Mutating an antibody against a Streptomyces STAS domain-containing protein

The target, a STAS domain-containing protein from Streptomyces: MTLQLPDGFRLKTVPTEAGDLCVRVIGDLDWDTADELTKVARGHLESGTPSRALRLDFTDLATCDSTGLAALLMIHRCAVATGRRLYLDHMPDRLVRLLELTGTLAHLTGAEEGAGRGTEER

The starting antibody Fv, numbered sequentially along its heavy (HC) and light (LC) chains: VH: EVQLVESGGGLVQPGGSLRLSCAASGFTFSDDNMNWVRQAPGKGLEWVSYISSSGSKIYYADSVKGRFTISRDNAKNSLYLQMNSLRAEDTAVYYCARLGLTFDPSDDDLENSYWGQGTLVTVSS VL: DIVMTQSPLSLPVTPGEPASISCRSSQSYENPYGYLLVDWYLQKPGQSPQLLIYLGLLRASGVPDRFSGSGSGTDFTLKISRVEAEDVGVYYCMQETKPITFGQGTRLEIK

In silico complex, binder last:
């Protein structure tokens, strides 16, 4: 019998029907784990894969601290640099509040001026 | 009101052991990563150890690895530091602390950092 | 380990005047948003440290707007626009990467 650890960090990567790549972030996004997410995301964005966008799915996100925020900003920078779209799906309310407090929500979600196409809303 | 109350400090001979406790109240202790930070008399702050909210991730400063053990009991809202093989350079006030930003569903708690009053550990012959 | 070096170590200030405290990391962060990983603490005489600035630039609850933080690369700064008597104490920068490290402290005193 295998016991599940309560705060195990995992990344589950699947393609979507639209050809986007979805990375499900499970557990704590903090100073111990932020580098792994950045590495996986950058690898997908920089590899020249046929996927059109990268989706980060936060349905099972437990916590996010300042190192997690720095990682999300770096991933977004990489997406812009590679000409790919980044989507932050299913953000829990506490992550949205962190992004609002730091003034990064519009930047990370593409809700800024000039992004008036039908982006997915939160 | 948030409180962190350390206890267990005292005078001990080199090579001895002490166990520090920290009682937490006024917040959801089980949601927070916790730290021990020490301050030698007249000196600056030095991080000692970290434990994640569930207790599954634990880190130590190099100066204490192998001698100190951090633990927590979320049912009792308590943080612990077992200190073995104590040395004169371990003499300090030891603080239990919540450092850095973590999630809190309350708007007031996103930027919170909490420190206890500290407990003095003196290692001297 | 990242060493945080503060300057000056002792800072006598006349009340009403500005003050500036520098903190320099021994390494640049690879992530250009690494300034979000620097916090500032104040330890008033006889008290435990208290958070002053987090995410490099945001004031903690109850901290007056005369305090501000900034930084980039290896250089981080805490500014006090008008020093008051209640600002006396030791200021520490802290960086949040592994392992967590503090600067050596800057003692602010009233002349």
């Amino acid at each position: 019998m295998t016991l599940q650890l309560p705060d195990g960090f995992r990344l589950k990567t699947v393609p979507t029907e639209a050809g986007d790549l979805c990375v499900r972030v499970i557990g704590d996004l903090d100073w111990d784990t932020a580098d792994e997410l950045t590495k996986v995301a950058r690898g997908h964005l920089e590899s020249g894969t046929p996927s059109r966008a990268l989706r980060l799915d936060f349905t099972d996100l437990a916590t996010c601290d300042s190192t997690g925020l720095a990682a999300l900003l770096m991933i977004h920078r990489c997406a812009v640099a590679t000409g790919r779209r980044l989507y932050l799906d299913h953000m829990p309310d506490r992550l949205v509040r962190l992004l609002e407090l730091t003034g990064t929500l519009a930047h990370l979600t593409g809700a800024e001026e000039g992004a008036g196409r039908g982006t997915e809303e939160r | 009101e948030v409180q962190l109350v350390e206890s267990g400090g005292g005078l001990v001979q080199p090579g001895g052991s002490l166990r520090l406790s920290c009682a937490a109240s006024g917040f959801t202790f089980s949601d927070d990563n916790m730290n021990w930070v020490r301050q030698a008399p007249g000196k600056g702050l030095e991080w000692v150890s970290y434990i994640s909210s569930s207790g599954s991730k634990i880190y130590y400063a190099d100066s204490v690895k192998g001698r100190f053990t951090i633990s927590r009991d979320n049912a009792k809202n308590s943080l612990y530091l077992q200190m073995n093989s104590l040395r004169a350079e371990d003499t300090a006030v030891y603080y239990c602390a919540r450092l850095g930003l973590t999630f809190d569903p309350s708007d007031d708690d996103l930027e919170n950092s909490y420190w206890g009053q500290g407990t003095l550990v003196t290692v001297s012959s | 380990d990242i060493v945080m070096t503060q300057s000056p170590l002792s800072l006598p200030v006349t009340p009403g005047e500005p003050a500036s405290i520098s903190c320099r990391s021994s390494q640049s962060y690879e992530n250009p948003y690494g300034y979000l990983l620097v916090d500032w603490y104040l330890q008033k005489p006889g008290q435990s440290p208290q958070l002053l600035i987090y995410l490099g630039l945001l004031r903690a609850s109850g901290v007056p707007d005369r305090f501000s933080g900034s930084g980039s690369g290896t250089d981080f700064t805490l500014k006090i626009s008008r020093v008051e008597a209640e600002d006396v104490g030791v200021y520490y920068c802290m960086q949040e990467t592994k392992p967590i490290t503090f600067g050596q402290g800057t003692r602010l005193e009233i002349k």

Nothing here is measured in a lab: the structures are predicted, and each effect is judged by how a model rates the interface.

Trial 1. What do LC T97→M and LC K98→Y do to the starting design?

Prediction: The pair is deleterious, and the starting design remains the baseline. Originally, LC T97 only grazes target W31, while LC K98 lies against that tryptophan and forms a salt bridge with target D32. Tyrosine cannot supply the charge, which may explain the loss, but the mutant has no reliable pose in which to check.

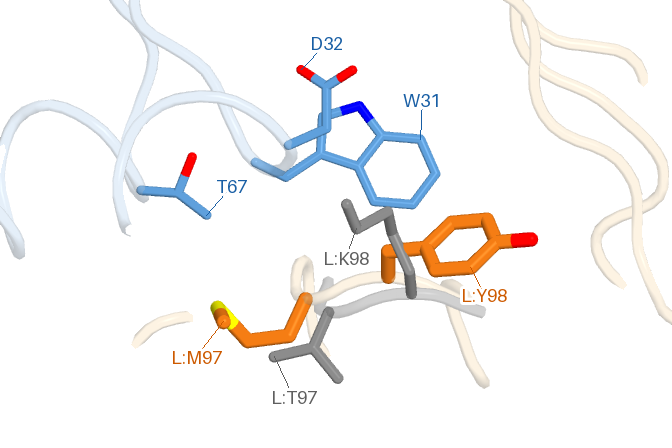
LC T97→M and LC K98→Y near target W31, D32 and T67, with old side chains gray, new ones orange and target residues blue. These views use one predicted model apiece and draw its polar contacts as dashes; the text goes by what most predictions agree on, which may be fewer bonds.

Trial 2. How does HC L101→Q fare?

Prediction: It is neutral, so the baseline stands. The leucine, in CDR-H3, rests against target L98, whereas glutamine only brushes target D65, S66 and L98. Nearby HC F103 also loses its packing with target C64 and L95. These hydrophobic contacts appear dispensable in this design.

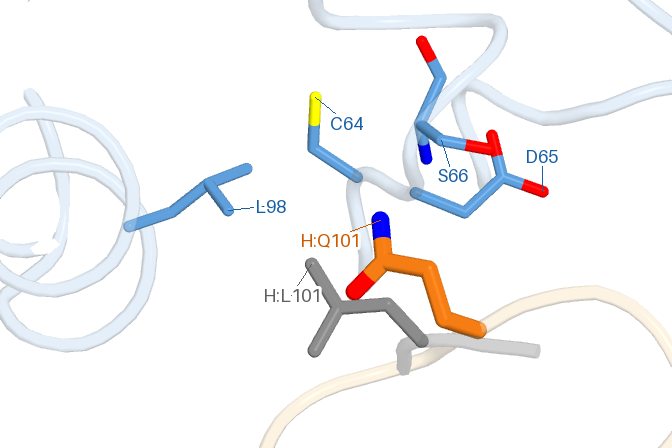
HC L101→Q beside target C64, D65, S66 and L98.

Trial 3. What happens with HC P105→F, further along CDR-H3?

Prediction: The modelled interaction gets stronger, and this becomes the baseline. Proline has no lasting contact, but phenylalanine settles among target L61, A62, T63, C64, P92, R94 and L95. New backbone hydrogen bonds join HC F105 to target A62 and HC F103 to target C64, although HC K57 loses its salt bridge to target D30. The ring probably fills a largely hydrophobic pocket, and replacing proline also makes a backbone NH available.

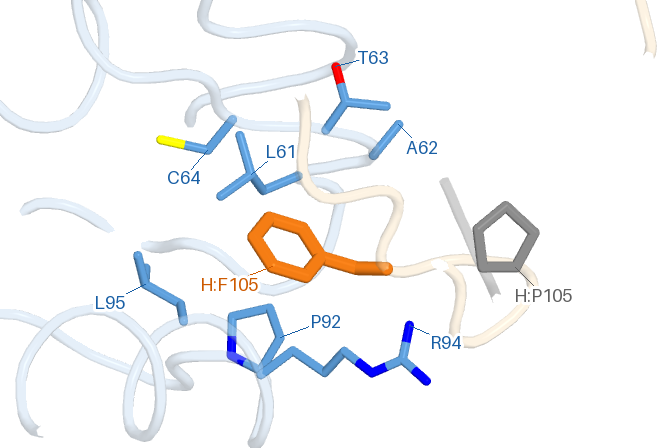
HC P105→F among target L61 to C64, P92, R94 and L95, with the old binder laid onto the new pose.

Trial 4. What is the effect of HC S53→K with HC D108→N?

Prediction: The pair improves modelled binding, and both mutations are carried forward. In CDR-H2, HC S53 has no steady partner, while the longer, positive lysine lies along target D7 and forms a salt bridge with target D28. HC N108 gives up the aspartate's salt bridge to target R94 but retains a backbone hydrogen bond to it. Reaching the acidic patch is a plausible benefit, though neither mutation is tested alone.

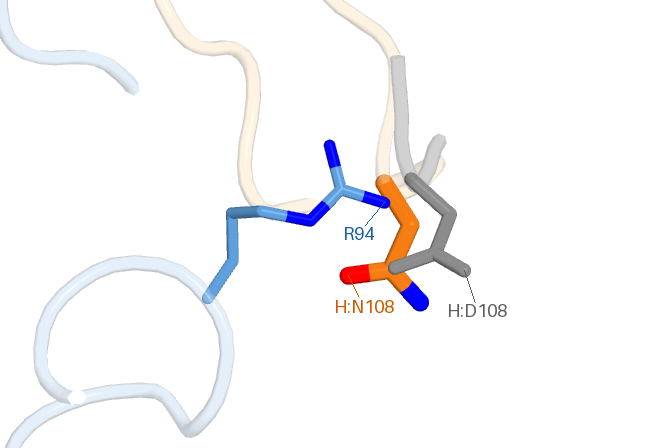
HC D108→N next to target R94.

Trial 5. How does the design respond to HC K53→I, HC F105→Q and LC L36→E?

Prediction: It scores far below the baseline and is discarded. No dependable pose emerges, so only the old contacts offer clues. Isoleucine cannot pair with the charge of target D28, and glutamine replaces the pocket-filling ring with a polar group. Glutamate puts a charge where LC L36 meets target L69, L73 and T102. Any of these could contribute.

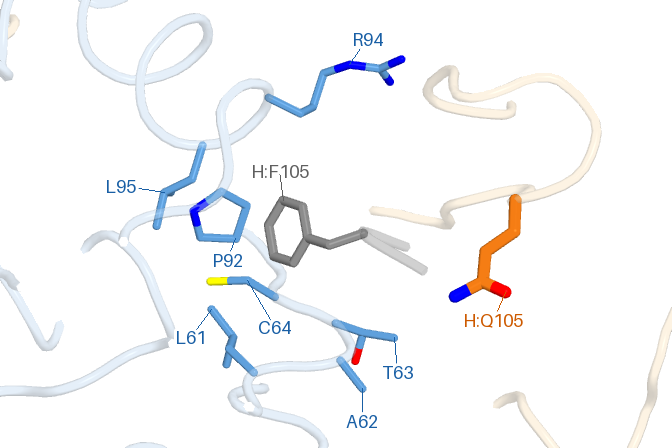
HC F105→Q laid onto the earlier pose, among target L61 to C64, P92, R94 and L95.

Trial 6. What follows from HC Y50→F and LC Y33→T?

Prediction: The modelled interaction gets much weaker, and neither is kept. HC F50 still sits against target W31 and D32, as the tyrosine does. In CDR-L1, however, LC Y33 covers target L73, T104 and H107, and the short threonine holds none of them. LC Y35 and LC L57 also let go of target T102. The missing LC ring is the likelier cause, but the HC hydroxyl may matter too.

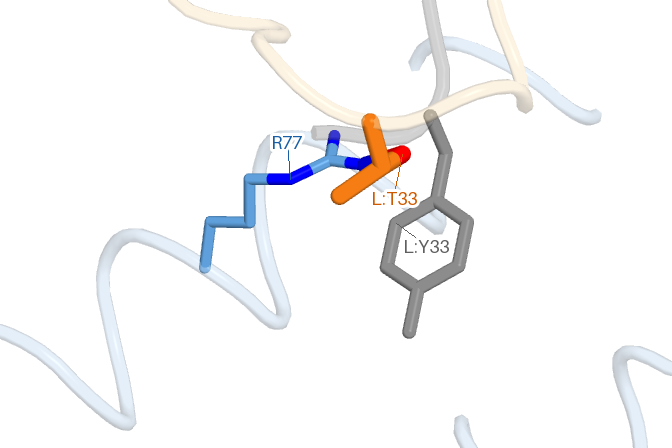
LC Y33→T near target R77, with the old binder laid onto the new pose.

Trial 7. What about HC T102→V together with HC F105→L?

Prediction: The combination is strongly deleterious and is dropped. Valine touches target T63 just as threonine does, and leucine retains the phenylalanine's partners except target C64. HC D104 loses touch with target T63. Leucine may fill the pocket less fully, or the threonine hydroxyl may support the loop, but such modest contact changes do not explain so large a fall.

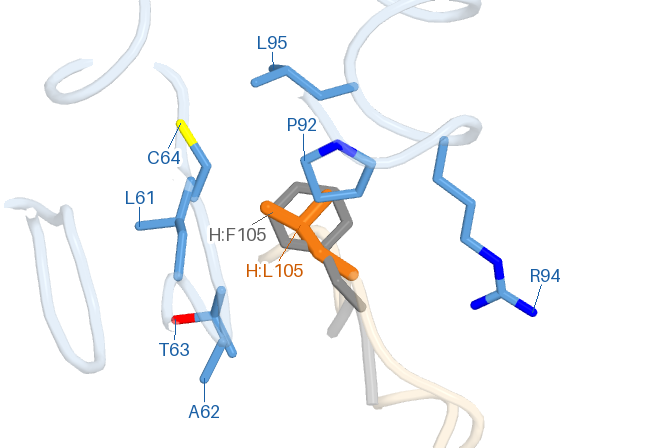
HC F105→L among target L61 to C64, P92, R94 and L95.

Trial 8. Where do HC S52→G and LC T97→R leave the design?

Prediction: It stays about level with the baseline, which is retained. Glycine loses the serine's hydrogen bond to target D7 and merely skims target D32, and the bonds from HC S54 and HC S56 to target D7 go as well. LC R97 finds no steady partner, whereas threonine makes a backbone hydrogen bond to target W31. These bonds may add little overall, perhaps because water can replace them.

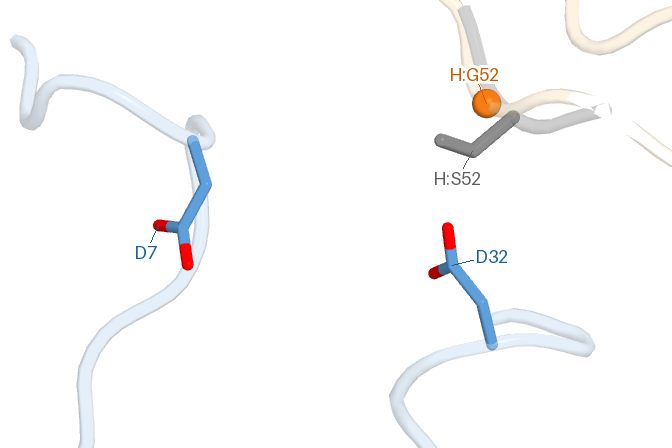
HC S52→G with target D7 and D32.

Trial 9. What comes of HC T102→Y and HC D104→N?

Prediction: They greatly impair modelled binding and are set aside. Both original residues lean on target T63, and neither replacement holds a contact. The pose shifts: HC F103 and HC N108 now meet target R97, while HC F105 loses target C64, L95 and its backbone bond to target A62. The original pair probably helps seat the phenylalanine in its pocket.

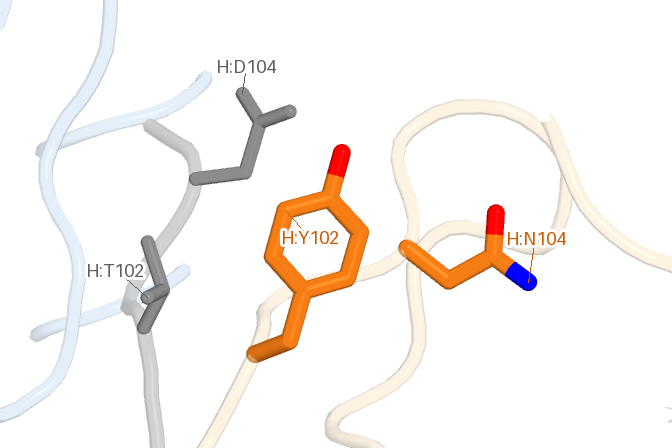
HC T102→Y and HC D104→N, with the old binder laid onto the new pose.

Trial 10. How do HC S56→W and LC Y35→S compare with the baseline?

Prediction: They come out behind and are not adopted. Tryptophan lies against target L5 and P6 but forfeits the serine's hydrogen bond to target D7. LC S35 seems too short to reproduce the tyrosine's bond to the backbone of target T102, and LC L57 loses that residue too. Since the bonds to target D7 vanish without evident cost in trial 8, the LC mutation is the more likely cause.

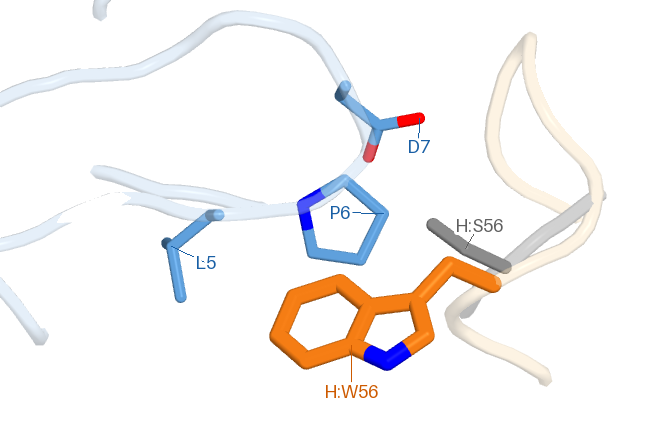
HC S56→W beside target L5, P6 and D7.

Trial 11. What do HC Y59→V, LC L55→Y and LC L57→Y do together?

Prediction: The modelled interaction weakens, so the baseline holds. HC V59 still touches target W31, though with a smaller side chain. In CDR-L2, LC Y55 trades target T102 for D65 and L98 and bonds to the backbone of target S66, while LC Y57 adds a bond to the backbone of target T102. Meanwhile LC Y33 loses target T104 and H107. The new bonds may not repay that disturbance or the loss of a ring beside target W31.

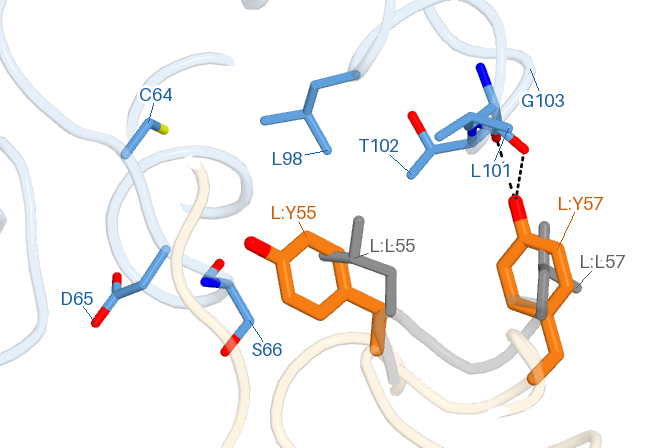
LC L55→Y and LC L57→Y near target D65, S66, L98, L101 and T102.

Trial 12. What is the result of HC F103→V with LC L36→T?

Prediction: The mutant falls far behind and is rejected. In the baseline, HC F103 lies against target D65 and L98 and pairs its backbone with target C64, while LC L36 contacts target L69, L73 and T102. The smaller, beta-branched replacements probably cannot cover these mostly hydrophobic surfaces, although the mutant cannot be placed with confidence.

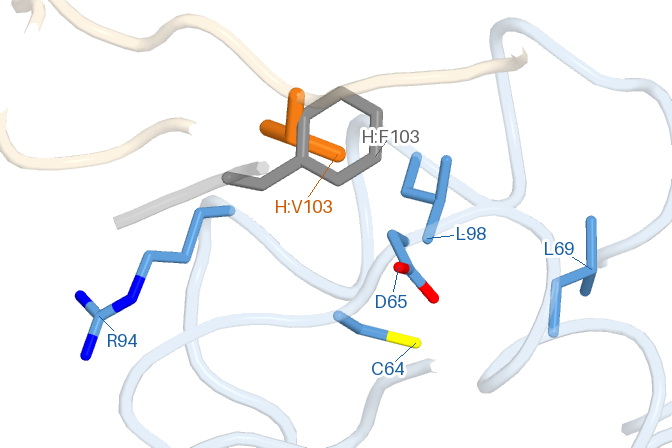
HC F103→V with target C64, D65, L69, R94 and L98.

Trial 13. What does LC N31→D do?

Prediction: Modelled binding is essentially unchanged, and the asparagine stays. It touches target L73, whereas aspartate forms a salt bridge with target R77. The charge pair may simply offset the lost packing, as exposed salt bridges often yield little.

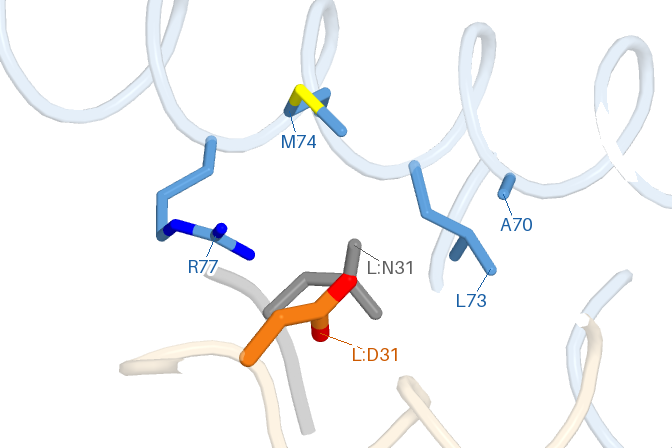
LC N31→D near target A70, L73, M74 and R77.

Trial 14. What if LC N31→D comes with LC E30→L and HC S106→K?

Prediction: The set is beneficial, and all three enter the baseline. LC E30 makes a backbone hydrogen bond to target R77, a role that passes to LC D31, while LC L30 lies across target A70, L73 and M74. HC K106 rests on target A62, which serine only grazes, and LC L36 loses target L69. Leucine suits this nonpolar helix face, and LC N31→D alone is neutral, but the gain could come from either other mutation or from the combination.

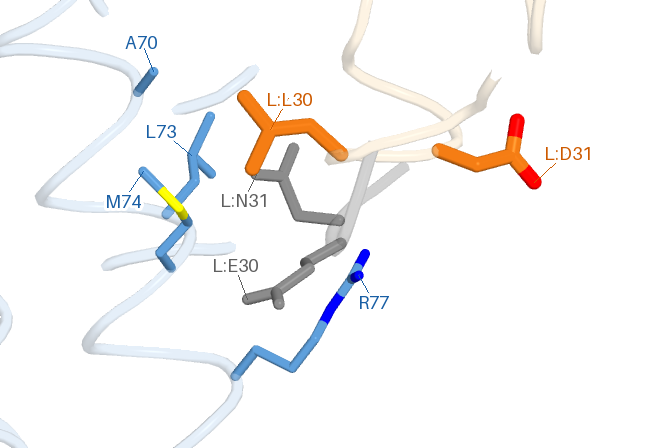
LC E30→L and LC N31→D beside target A70, L73, M74 and R77.

Trial 15. How does HC K57→R turn out?

Prediction: The swap is neutral, and lysine is retained. Both residues lie against target D32 and hydrogen bond to its backbone, although with arginine HC S54 no longer packs against target D7. Either long, positive side chain seems to suit this acidic loop.

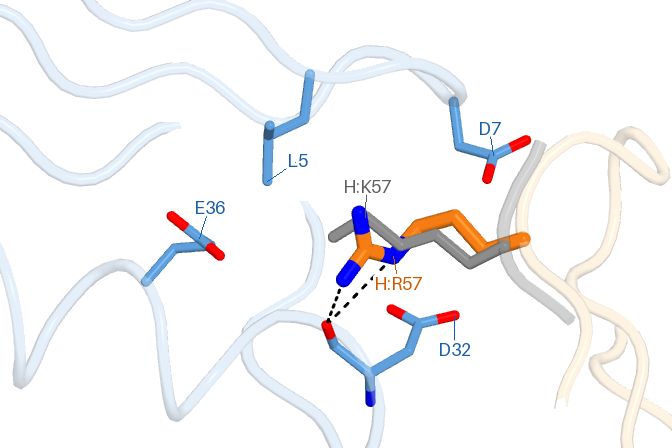
HC K57→R with target L5, D7, D32 and E36.

Trial 16. What happens with HC Y50→P, LC L58→V and LC E96→Q?

Prediction: The mutant scores below the baseline and is not kept. Proline still touches target W31 but loses the tyrosine's packing and hydrogen bond with target D32. Valine maintains the contact with target L101. Glutamine removes a like charge near target D65 and keeps the bond to target S66, yet loses the backbone bond to target W31, which also parts from LC I100. A looser hold on target W31 and D32 may outweigh any relief of repulsion.

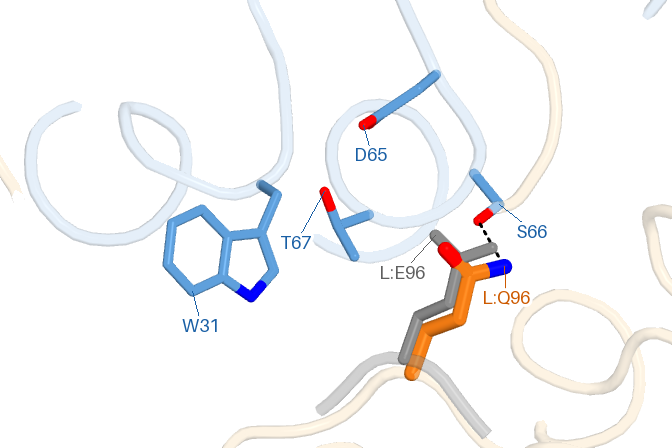
LC E96→Q among target W31, D65, S66 and T67.

The best design is that of trial 14, which comes out far ahead of the start in the prediction and has a confidently modelled interface. It carries HC S53→K, HC P105→F, HC S106→K, HC D108→N, LC E30→L and LC N31→D.

Its sequence: VH: EVQLVESGGGLVQPGGSLRLSCAASGFTFSDDNMNWVRQAPGKGLEWVSYISKSGSKIYYADSVKGRFTISRDNAKNSLYLQMNSLRAEDTAVYYCARLGLTFDFKDNDLENSYWGQGTLVTVSS VL: DIVMTQSPLSLPVTPGEPASISCRSSQSYLDPYGYLLVDWYLQKPGQSPQLLIYLGLLRASGVPDRFSGSGSGTDFTLKISRVEAEDVGVYYCMQETKPITFGQGTRLEIK

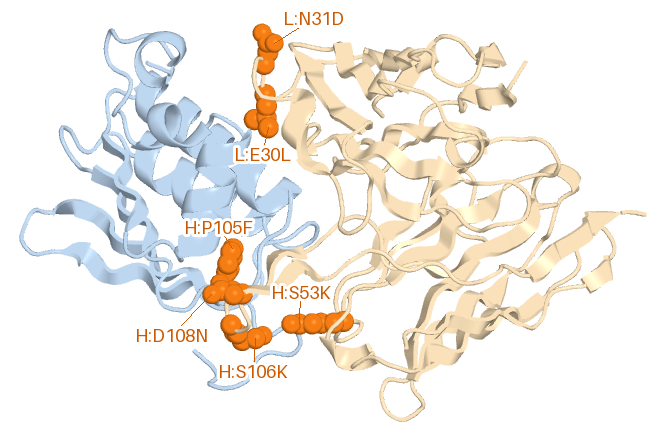
The final complex, with the target pale blue, the binder pale orange and side chains that differ from the start as orange spheres.

Against this target, the predictions most clearly favor phenylalanine at HC 105, in the pocket lined by target L61 to C64, P92, R94 and L95. The other preferences rest mainly on combined mutations. They include keeping HC T102, HC F103 and HC D104 along target T63 and C64, and covering the helical surface around target L73 and T102 with leucines at LC 30 and LC 36 and tyrosines at LC 33 and LC 35. Around target W31 and its acidic neighbors, they favor tyrosines at HC 50 and HC 59 and positive side chains at HC 53, HC 57 and LC 98.

The predictions disfavor shrinking the hydrophobic anchors, making them polar or charged, and adding bulk that displaces their neighbors. An extra hydrogen bond or salt bridge is no guarantee of a gain.